Minibinder design against a bacterial MarR-type protein

The target was a bacterial protein containing a MarR-type helix-turn-helix domain, a fold commonly used to bind DNA.

Target sequence: MPDRDILDLEHFLPYRLSVLSNRISQDIARLYADRFGLGITEWRVLAVLGRHHDIPAREVAERTAMDKVAVSRAIASLQAAGRIERQVRRDDRRHSMLRLSPAGRAIYDEVAPMALAYQRRLLEGLSPDERAALDRLLTRMEELELATRPG

The site centered on a target helix carrying R73 and the small nonpolar side chains of V69, A76, A80 and A81. Beside it lay a basic region formed by target R58, K68, R86, R93 and R94.

Starting binder sequence: SRRAEYERALEALLDEYERWLRANLDDDDDDDFGLSPAGQDTLQYYDNQFQFFAFIYQTYIKNE

Co-folded model of the target and the binder:
């Protein structure tokens, strides 16, 4: 049945995904927030840099899919705490590259296993068939190129 | 406390930096904000400030 004039949020897929993602992110944040004084944006920056060494701030923002200014602020906060390093080209400060410092690497190495353990616990609530279906459906949706591919 | 004072000062600096970025950042540019020499000087000012905060953190705050 098509929706009427009222957007039914509980059955609107973008809203459901956002709420679920936010809840999962908040649950994972409890693993690191007090211990390391990290916000969610800061953790996401560390997580991206844990996988992708020596990339510019623009690429970090793209990979987190977050507001560029919010990411820039998180980068500055992490830099001030000595958790990332900016390698500034001698001739062009605007093309600096980012990487984890040893302190940032240590935080990433401690938090990443806890985040993976959270994922395992979350998925234990699903049967093996449900886990496979979830993975397949997420992959399919990522491939849809959502603005341009009518069925 | 020393940590509380540090955190308040850093938060104020981050808020100021964010406001400046929003006033000067062009979302269509790569990492290049298209900044004038004065704008590039302002970016350097903030970078210097965050480097100073990193020094203070490592020297006085880290172990609290």
């Amino acid at each position: 049945m098509p929706d009427r004039d009222i957007l039914d949020l509980e059955h609107f897929l973008p809203y459901r995904l956002s709420v679920l993602s936010n809840r999962i992110s908040q649950d994972i944040a409890r693993l690191y927030a007090d211990r390391f004084g990290l916000g969610i944006t800061e953790w996401r920056v560390l997580a991206v840099l844990g996988r992708h060494h020596d990339i510019p701030a623009r690429e970090v923002a793209e990979r987190t899919a977050m507001d560029k200014v919010a990411v820039s602020r998180a980068i500055a906060s992490l830099q001030a705490a000595g958790r990332i390093e900016r390698q500034v080209r001698r001739d062009d400060r605007r093309h600096s590259m980012l990487r984890l410092s040893p302190a940032g690497r240590a935080i990433y190495d401690e938090v990443a296993p806890m985040a993976l353990a959270y994922q395992r616990r979350l998925l234990e609530g699903l049967s093996p068939d449900e886990r496979a279906a979830l993975d397949r459906l997420l992959t399919r949706m990522e491939e849809l190129e959502l603005a341009t591919r009518p069925g | 406390s020393r940590r509380a004072e540090y955190e308040r000062a850093l938060e104020a600096l981050l808020d100021e930096y964010e406001r400046w970025l929003r006033a000067n950042l062009d979302d269509d540019d790569d990492d290049d904000f298209g900044l004038s020499p004065a704008g590039q000087d302002t970016l350097q000012y903030y970078d210097n400030q965050f480097q100073f905060f990193a020094f203070i953190y490592q020297t006085y705050i880290k172990n609290e």

This 64-residue binder met the site with helix 1, an aspartate-rich loop and helix 2. All structures and binding outcomes here were predicted by computation, and none came from an experiment. Each trial made substitutions in the working design, meaning the best binder so far.

Trial 1 made the substitution L43F in helix 2, where the leucine had no lasting contact with the target. The modelled interface was essentially unchanged, and the starting design was retained. F43 only grazed target R86, while binder D29 lost its backbone hydrogen bond to target K68 and binder Q44 let go of target R93.

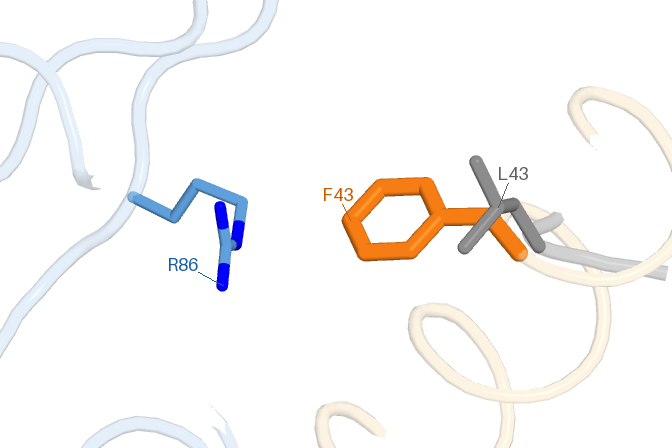
L43F beside target R86, with the old side chain gray, the new one orange and target residues blue. Only one of the repeated predictions is pictured each time, with dashes for its possible hydrogen bonds; the text counts only contacts that most of the models share.

Trial 2 tested D29E at a loop residue that made a backbone hydrogen bond with target K68. The modelled interface held level, so the substitution was not kept. E29 merely brushed that lysine, suggesting that the bond was dispensable.

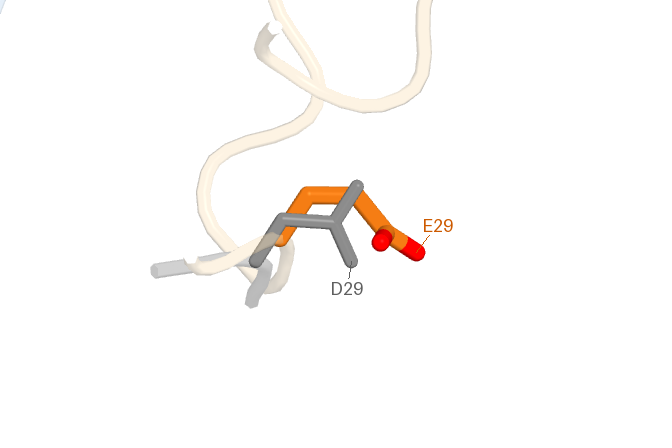
D29E, with no target residue near enough to be drawn.

Trial 3 combined D29E with Q40H, Q44E and Q51R in helix 2. Binder Q44 had hydrogen-bonded to and rested against target R93, while Q40 and Q51 only skimmed target R94 and Q79, respectively. The modelled interface improved, and this became the working design. H40 lay against target R93 and R94, E44 formed a salt bridge with target R93, and R51 hydrogen-bonded to the backbone of target R86. E29 hardly reached target R58, but its loop neighbors gained contacts with target K68, R94 and H95. Pairing an acid with an arginine plausibly helped, although no substitution could be credited alone.

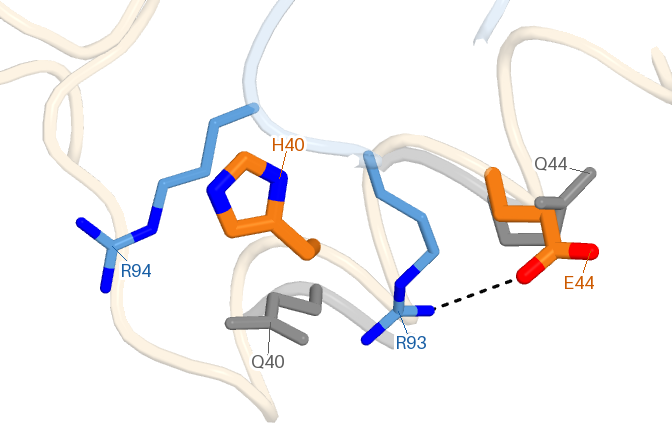
Q40H and Q44E with target R93 and R94.

Trial 4 introduced D28G in the loop, where the aspartate had a backbone hydrogen bond with target R58. This made little difference to the modelled interface, and D28 stayed. The glycine had no persistent contact, so that bond probably contributed little.

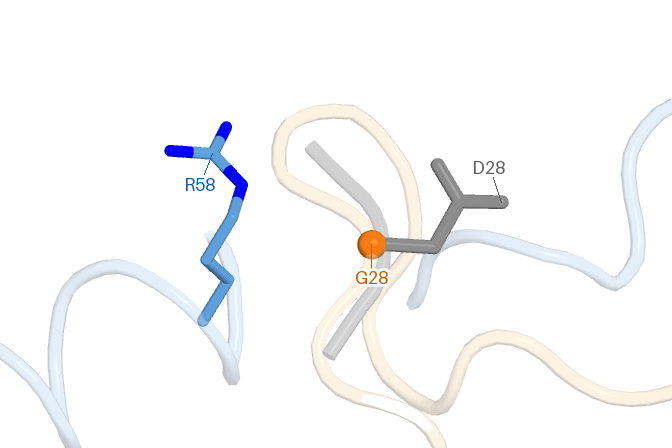
D28G with target R58.

Trial 5 made E29Y in the loop and P37W, R51Y and A54Y in helix 2. E29 and P37 had lightly touched target R58 and R93, R51 had bonded to the backbone of target R86, and A54 had sat against target A80 with a hydrogen bond between their backbones. The modelled interface deteriorated sharply, and the set was dropped. Y29 remained marginal, W37 leaned on target R93, and Y54 kept its contacts while reaching target G82. Y51 had no stable partner, and among other losses binder D47 no longer bonded to target Q79. The added bulk may have disturbed the seating of helix 2.

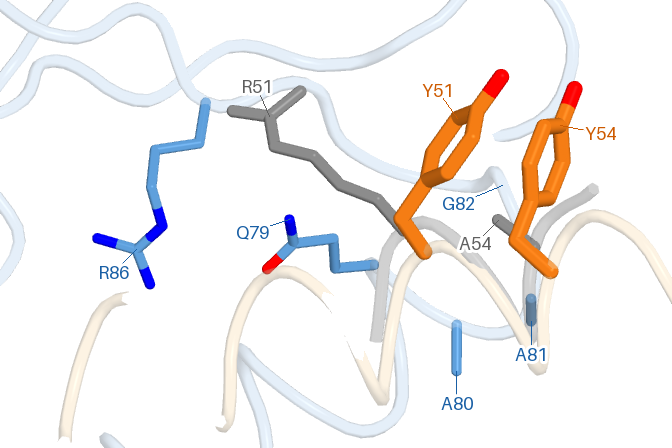
A54Y and R51Y with target Q79, A80, A81, G82 and R86.

Trial 6 tested F50T in helix 2, where the phenyl ring lay on target A76 and Q79. The modelled interface deteriorated, so F50 was retained. T50 still touched both residues, reached target A80 and even hydrogen-bonded to target Q79, but the binder loop lost contacts with target K68, R94 and H95. A small polar side chain apparently could not replace the ring's broad nonpolar surface.

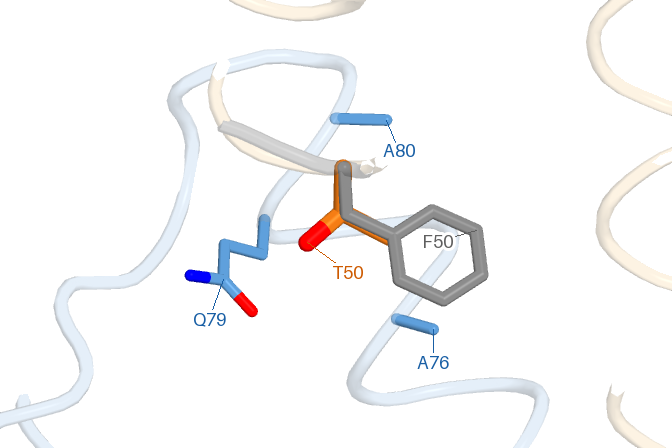
F50T with target A76, Q79 and A80.

Trial 7 brought together D15S, D30R, R51Y and Q58E. D15 in helix 1 had formed a salt bridge with target R73, D30 and R51 had backbone-mediated hydrogen bonds with target H95 and R86, and binder Q58 had no regular partner. A large deterioration of the modelled interface followed, and nothing was kept. S15 scarcely reached target R73, while binder R30 and E58 made no lasting contact. Y51 touched target Q79 and this time preserved the bond to target R86. Removing acids that faced a basic surface was a likely cause, though not an isolated one.

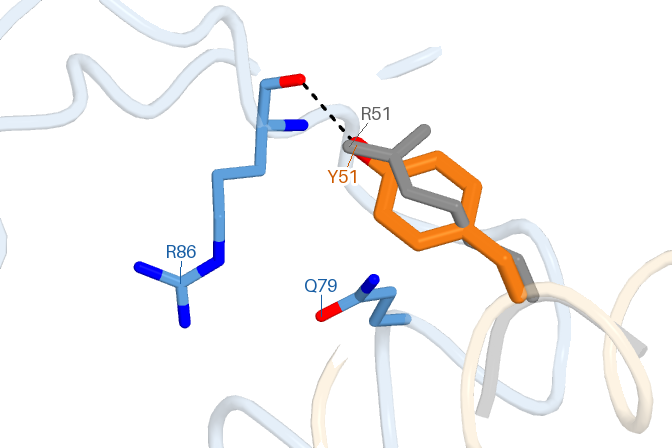
R51Y with target Q79 and R86.

Trial 8 made Y6W in helix 1, where the tyrosine hydrogen-bonded to the backbone of target A80. This improved the modelled interface, and W6 entered the working design. The tryptophan gave up that bond and lay across target A80 and A81, while binder D32 lost a hydrogen bond to target S96. Alanines leave a shallow nonpolar surface, which the broad indole ring probably covered better.

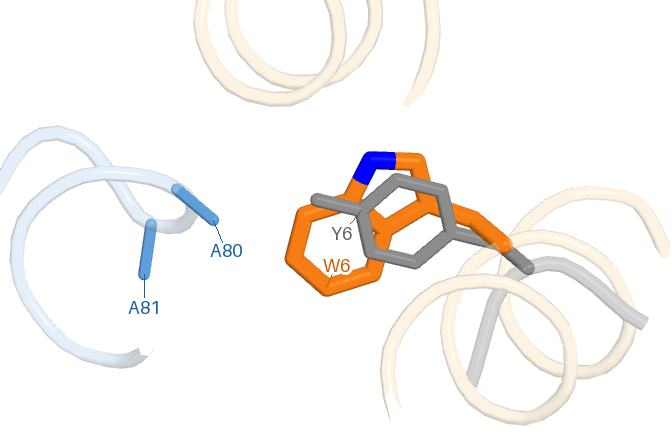
Y6W with target A80 and A81.

Trial 9 combined D15Q, R22T, L25V and F50Q. D15 had paired with target R73, R22 and L25 had rested on target V69 and K68, and F50 had covered target A76 and Q79. The modelled interface deteriorated severely, and the variant was discarded. It could not be placed reliably on the target, so its contacts were unknown. Losing a charge pair and several packing surfaces together may have left too little to position it.

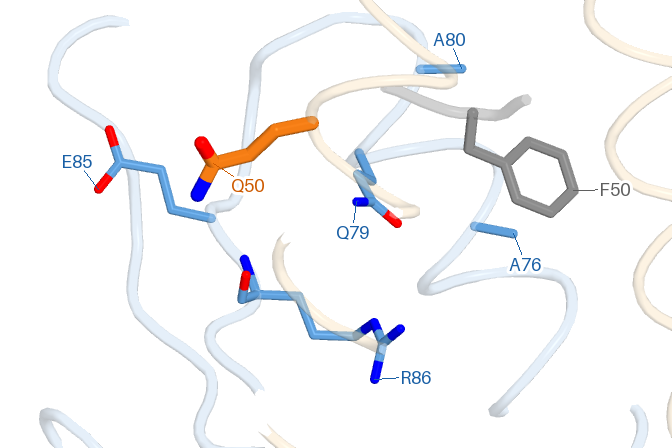
F50Q, overlaid on the earlier design's pose, with target A76, Q79, A80, E85 and R86.

Trial 10 made L10V in helix 1 and D41E, E44Q and D47T in helix 2. L10 had touched target A80, D41 and E44 had formed salt bridges with target R93, and D47 had paired with target R86 and hydrogen-bonded to target Q79. The modelled interface deteriorated, leaving the working design as it was. V10 still met target A80, but E41 and Q44 had no stable contacts, and T47 only grazed the old partners of D47. The lost salt bridges were the likeliest explanation. Even D41E, which conserved the charge, did not preserve its pairing in this combination.

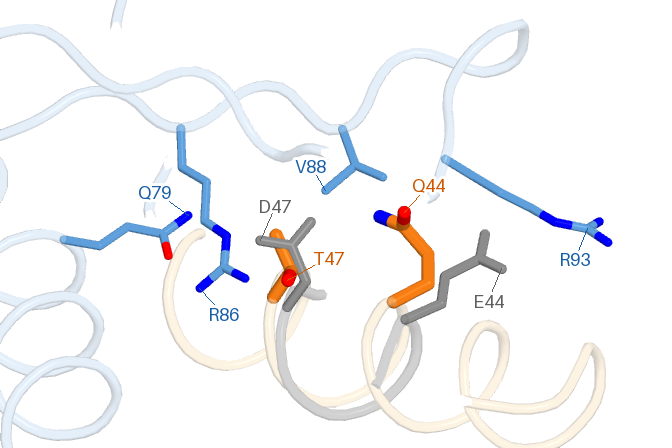
D47T and E44Q with target Q79, R86, V88 and R93.

Trial 11 introduced F33L in the loop and T42V, L43F and R51N in helix 2. F33 had brushed target K68 and S72, T42 and L43 had no consistent contacts, and R51 had bonded to the backbone of target R86. The modelled interface improved, and all four substitutions were carried forward. F43 now lay against target R86, and N51 hydrogen-bonded to target Q79. L33 skimmed target A57 and R58, V42 stayed unengaged, and binder L35 and P37 gained contacts with target R94. Aromatic rings can pack favorably against arginine, but L43F alone had been neutral in trial 1, so any benefit from it seemed to depend on its surroundings.

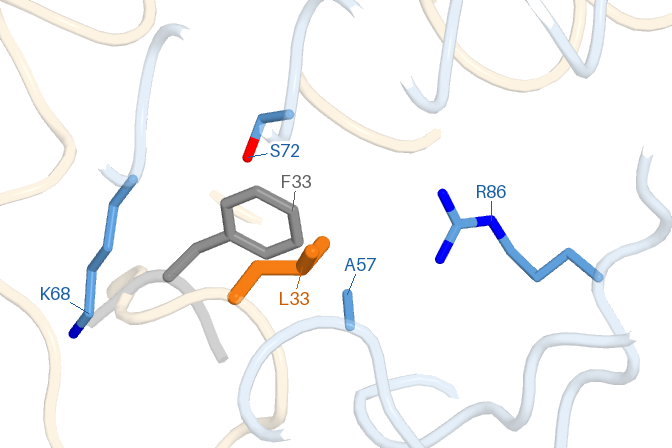
F33L with target A57, K68, S72 and R86.

Trial 12 tested Y57E in helix 2, where the tyrosine rested on target A81. The modelled interface neither improved nor deteriorated appreciably, and the tyrosine was kept. E57 made only glancing contact with target A80 and A81, while binder F50 gained contact with target A80. The ring at this edge of the site appeared nonessential.

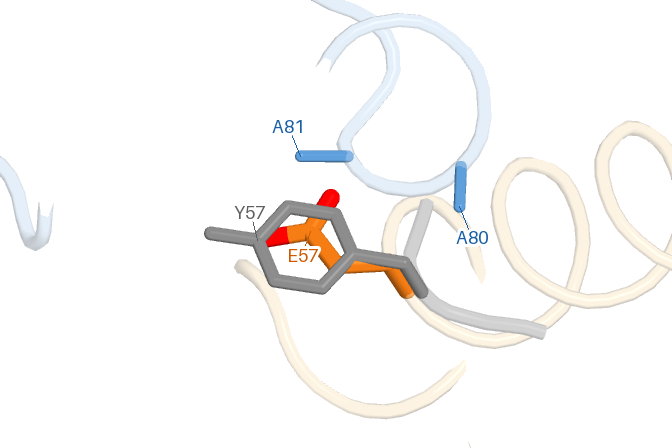
Y57E with target A80 and A81.

Trial 13 made L33F, H40E, F43L and N51Q. L33 had been marginal, H40 had lain against target R93 and R94 and bonded to the former's backbone, and F43 and N51 had engaged target R86 and Q79. Together they caused the modelled interface to deteriorate, and none was adopted. E40 formed a salt bridge with target R94, but L43 lost target R86, and F33 and Q51 touched the target only faintly. Binder L25 and D31 also lost contacts. The new charge pair apparently did not make up for the packing and hydrogen bonds given up.

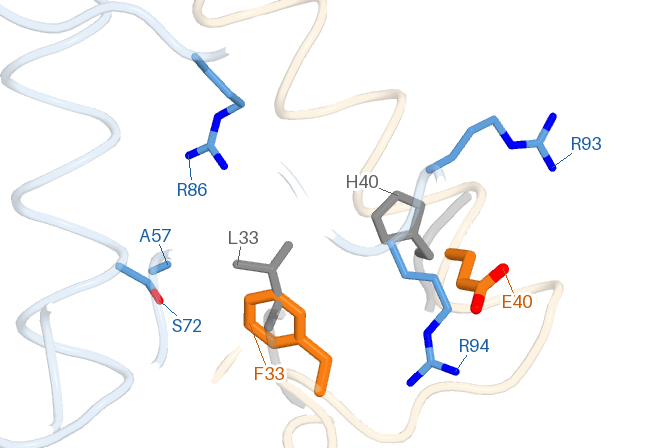
L33F and H40E with target A57, S72, R86, R93 and R94.

Trial 14 tested D28N at a loop position that by then had no regular target contact. The modelled interface stayed much the same, and the working design stood. N28 also found no partner, although binder P37 lost contact with target R94 and binder H40 lost its bond to target R93. As with the glycine, the charge here seemed to matter little.

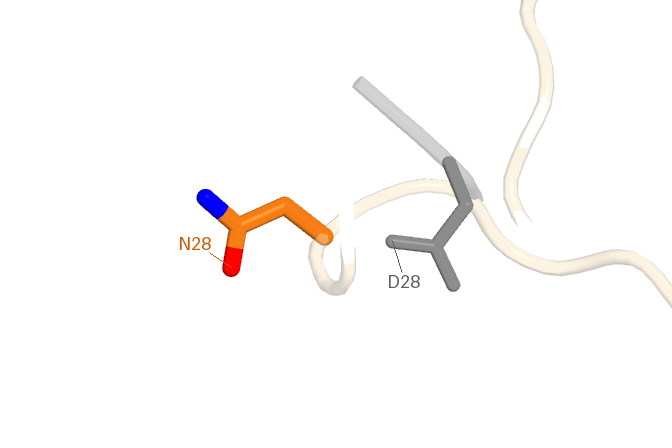
D28N, with the old binder overlaid on the new pose and no target residue near enough to be drawn.

Trial 15 combined W6T, L14Q and Y17T in helix 1 with F53Y in helix 2. W6 had covered target A80 and A81, L14 had nestled among target R73, A76 and S77, and Y17 and F53 had touched target A76 and A80, respectively. The modelled interface deteriorated greatly, and the set was rejected. No dependable binding position emerged. Making this face more polar probably undermined its fit to the target's alanines, though the share of each substitution was unknown.

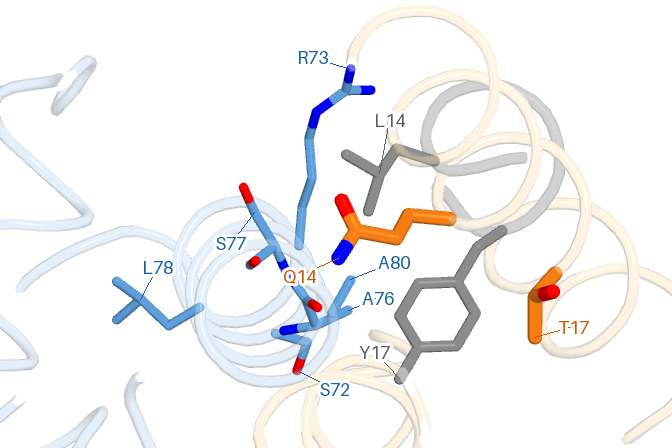
L14Q and Y17T, overlaid on the earlier design's pose, with target S72, R73, A76, S77, L78 and A80.

Trial 16 made L14R, E18A, R22S and P37R. Alongside L14 on helix 1, E18 and R22 had both touched target V69 and formed salt bridges with target R73 and D67, respectively, while P37 had rested on target R94. The deterioration in the modelled interface was large, and the variant was set aside. Its placement was too uncertain to assign contacts. The new arginines may have been repelled by target R73 and R94, while the shortened side chains could no longer supply charge pairs.

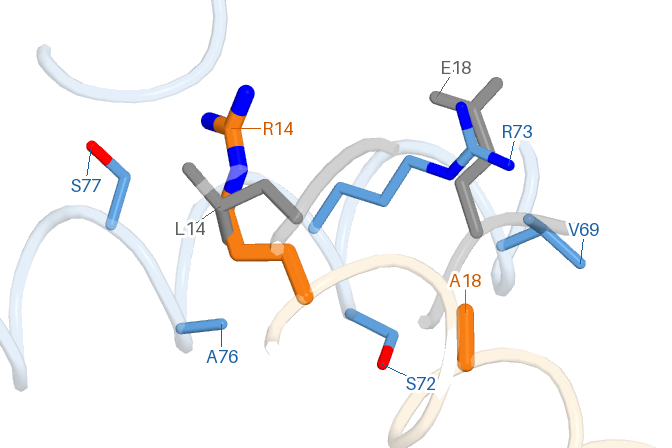
L14R and E18A with target V69, S72, R73, A76 and S77.

Trial 17 tested E18I alone, replacing the glutamate that touched target V69 and paired with target R73. The modelled interface came out about even, and E18 remained. I18 packed against both residues without the salt bridge, while binder L14, L21 and R22 lost interactions with target R73, V69 and D67, respectively. Nonpolar contact may have compensated, with binder E11 and D15 still available to balance the arginine.

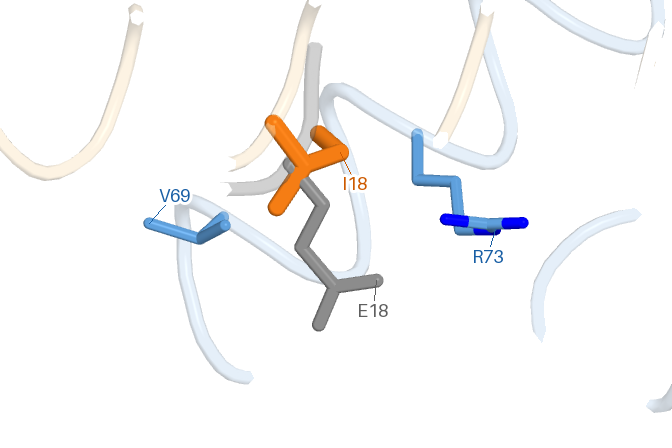
E18I with target V69 and R73.

Trial 18 introduced S36D at the end of the loop, where the serine lightly touched target R94. The modelled interface deteriorated, so S36 was kept. D36 only skimmed target R94, H95 and S96. Binder L35 and F50 gained contacts, but L25 lost target K68 and D31 lost target R58 and R94. The extra acid may have rearranged the loop without finding a salt bridge of its own.

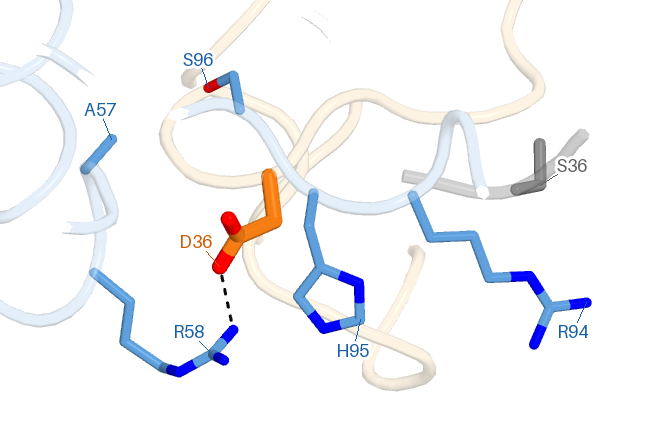
S36D, with the old binder overlaid on the new pose, beside target A57, R58, R94, H95 and S96.

Trial 19 made D32W in the loop. The aspartate's backbone had hydrogen-bonded to those of target R58 and R94, and the residue also touched target H95 and bonded to the backbone of target S96. With this substitution the modelled interface deteriorated, and D32 stayed. W32 instead packed against target A57, R58, A61, K68 and S72, while binder L25, D31 and L35 lost interactions. Broad packing seemed a poor exchange for the hydrogen bonds that positioned the loop.

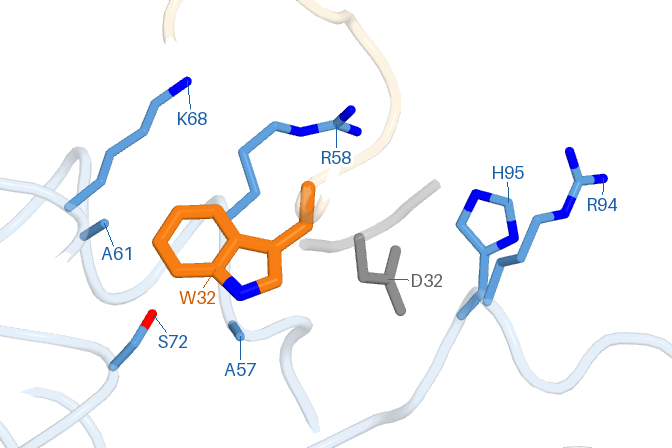
D32W with target A57, R58, A61, K68, S72, R94 and H95.

The best design overall was the one from trial 11, carrying Y6W, D29E, F33L, Q40H, T42V, L43F, Q44E and Q51N relative to the start. Its modelled interface was greatly improved over the starting one and was predicted with confidence.

Final binder sequence: SRRAEWERALEALLDEYERWLRANLDDDEDDDLGLSPAGHDVFEYYDNQFNFFAFIYQTYIKNE

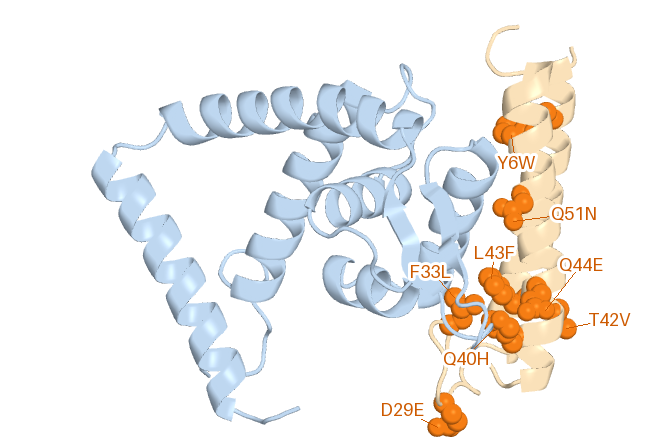
The whole final complex, with the target pale blue, the binder pale orange and side chains that differ from the start as orange spheres.

The predictions favored a nonpolar binder face over target V69, A76, A80 and A81, built from W6, L10, L14, Y17, L21, F50, F53 and A54. Single substitutions supported tryptophan over tyrosine at position 6 and phenylalanine over threonine at position 50. Around that face they favored acids placed to meet particular arginines: binder E11 and D15 at target R73, D41 and E44 at target R93, and D47 at target R86. Rings at binder H40 and F43 lay against target arginines, and the short amide of N51 reached target Q79. Support for these surrounding residues came only from contacts and grouped substitutions.

In the binder loop, the predictions favored keeping D32, with its hydrogen bonds to the target backbone, and the small neutral S36. Binder positions 18, 28, 29 and 57 tolerated the single substitutions tried. The changes to avoid, judged by predicted binding, were making the nonpolar face polar, removing several salt bridges together, adding several bulky aromatics at once and placing tryptophan at position 32. Sets that put arginine at binder positions 14, 30 or 37 also fared poorly, yet simply adding negative charge was not enough to improve the modelled interface with this basic site.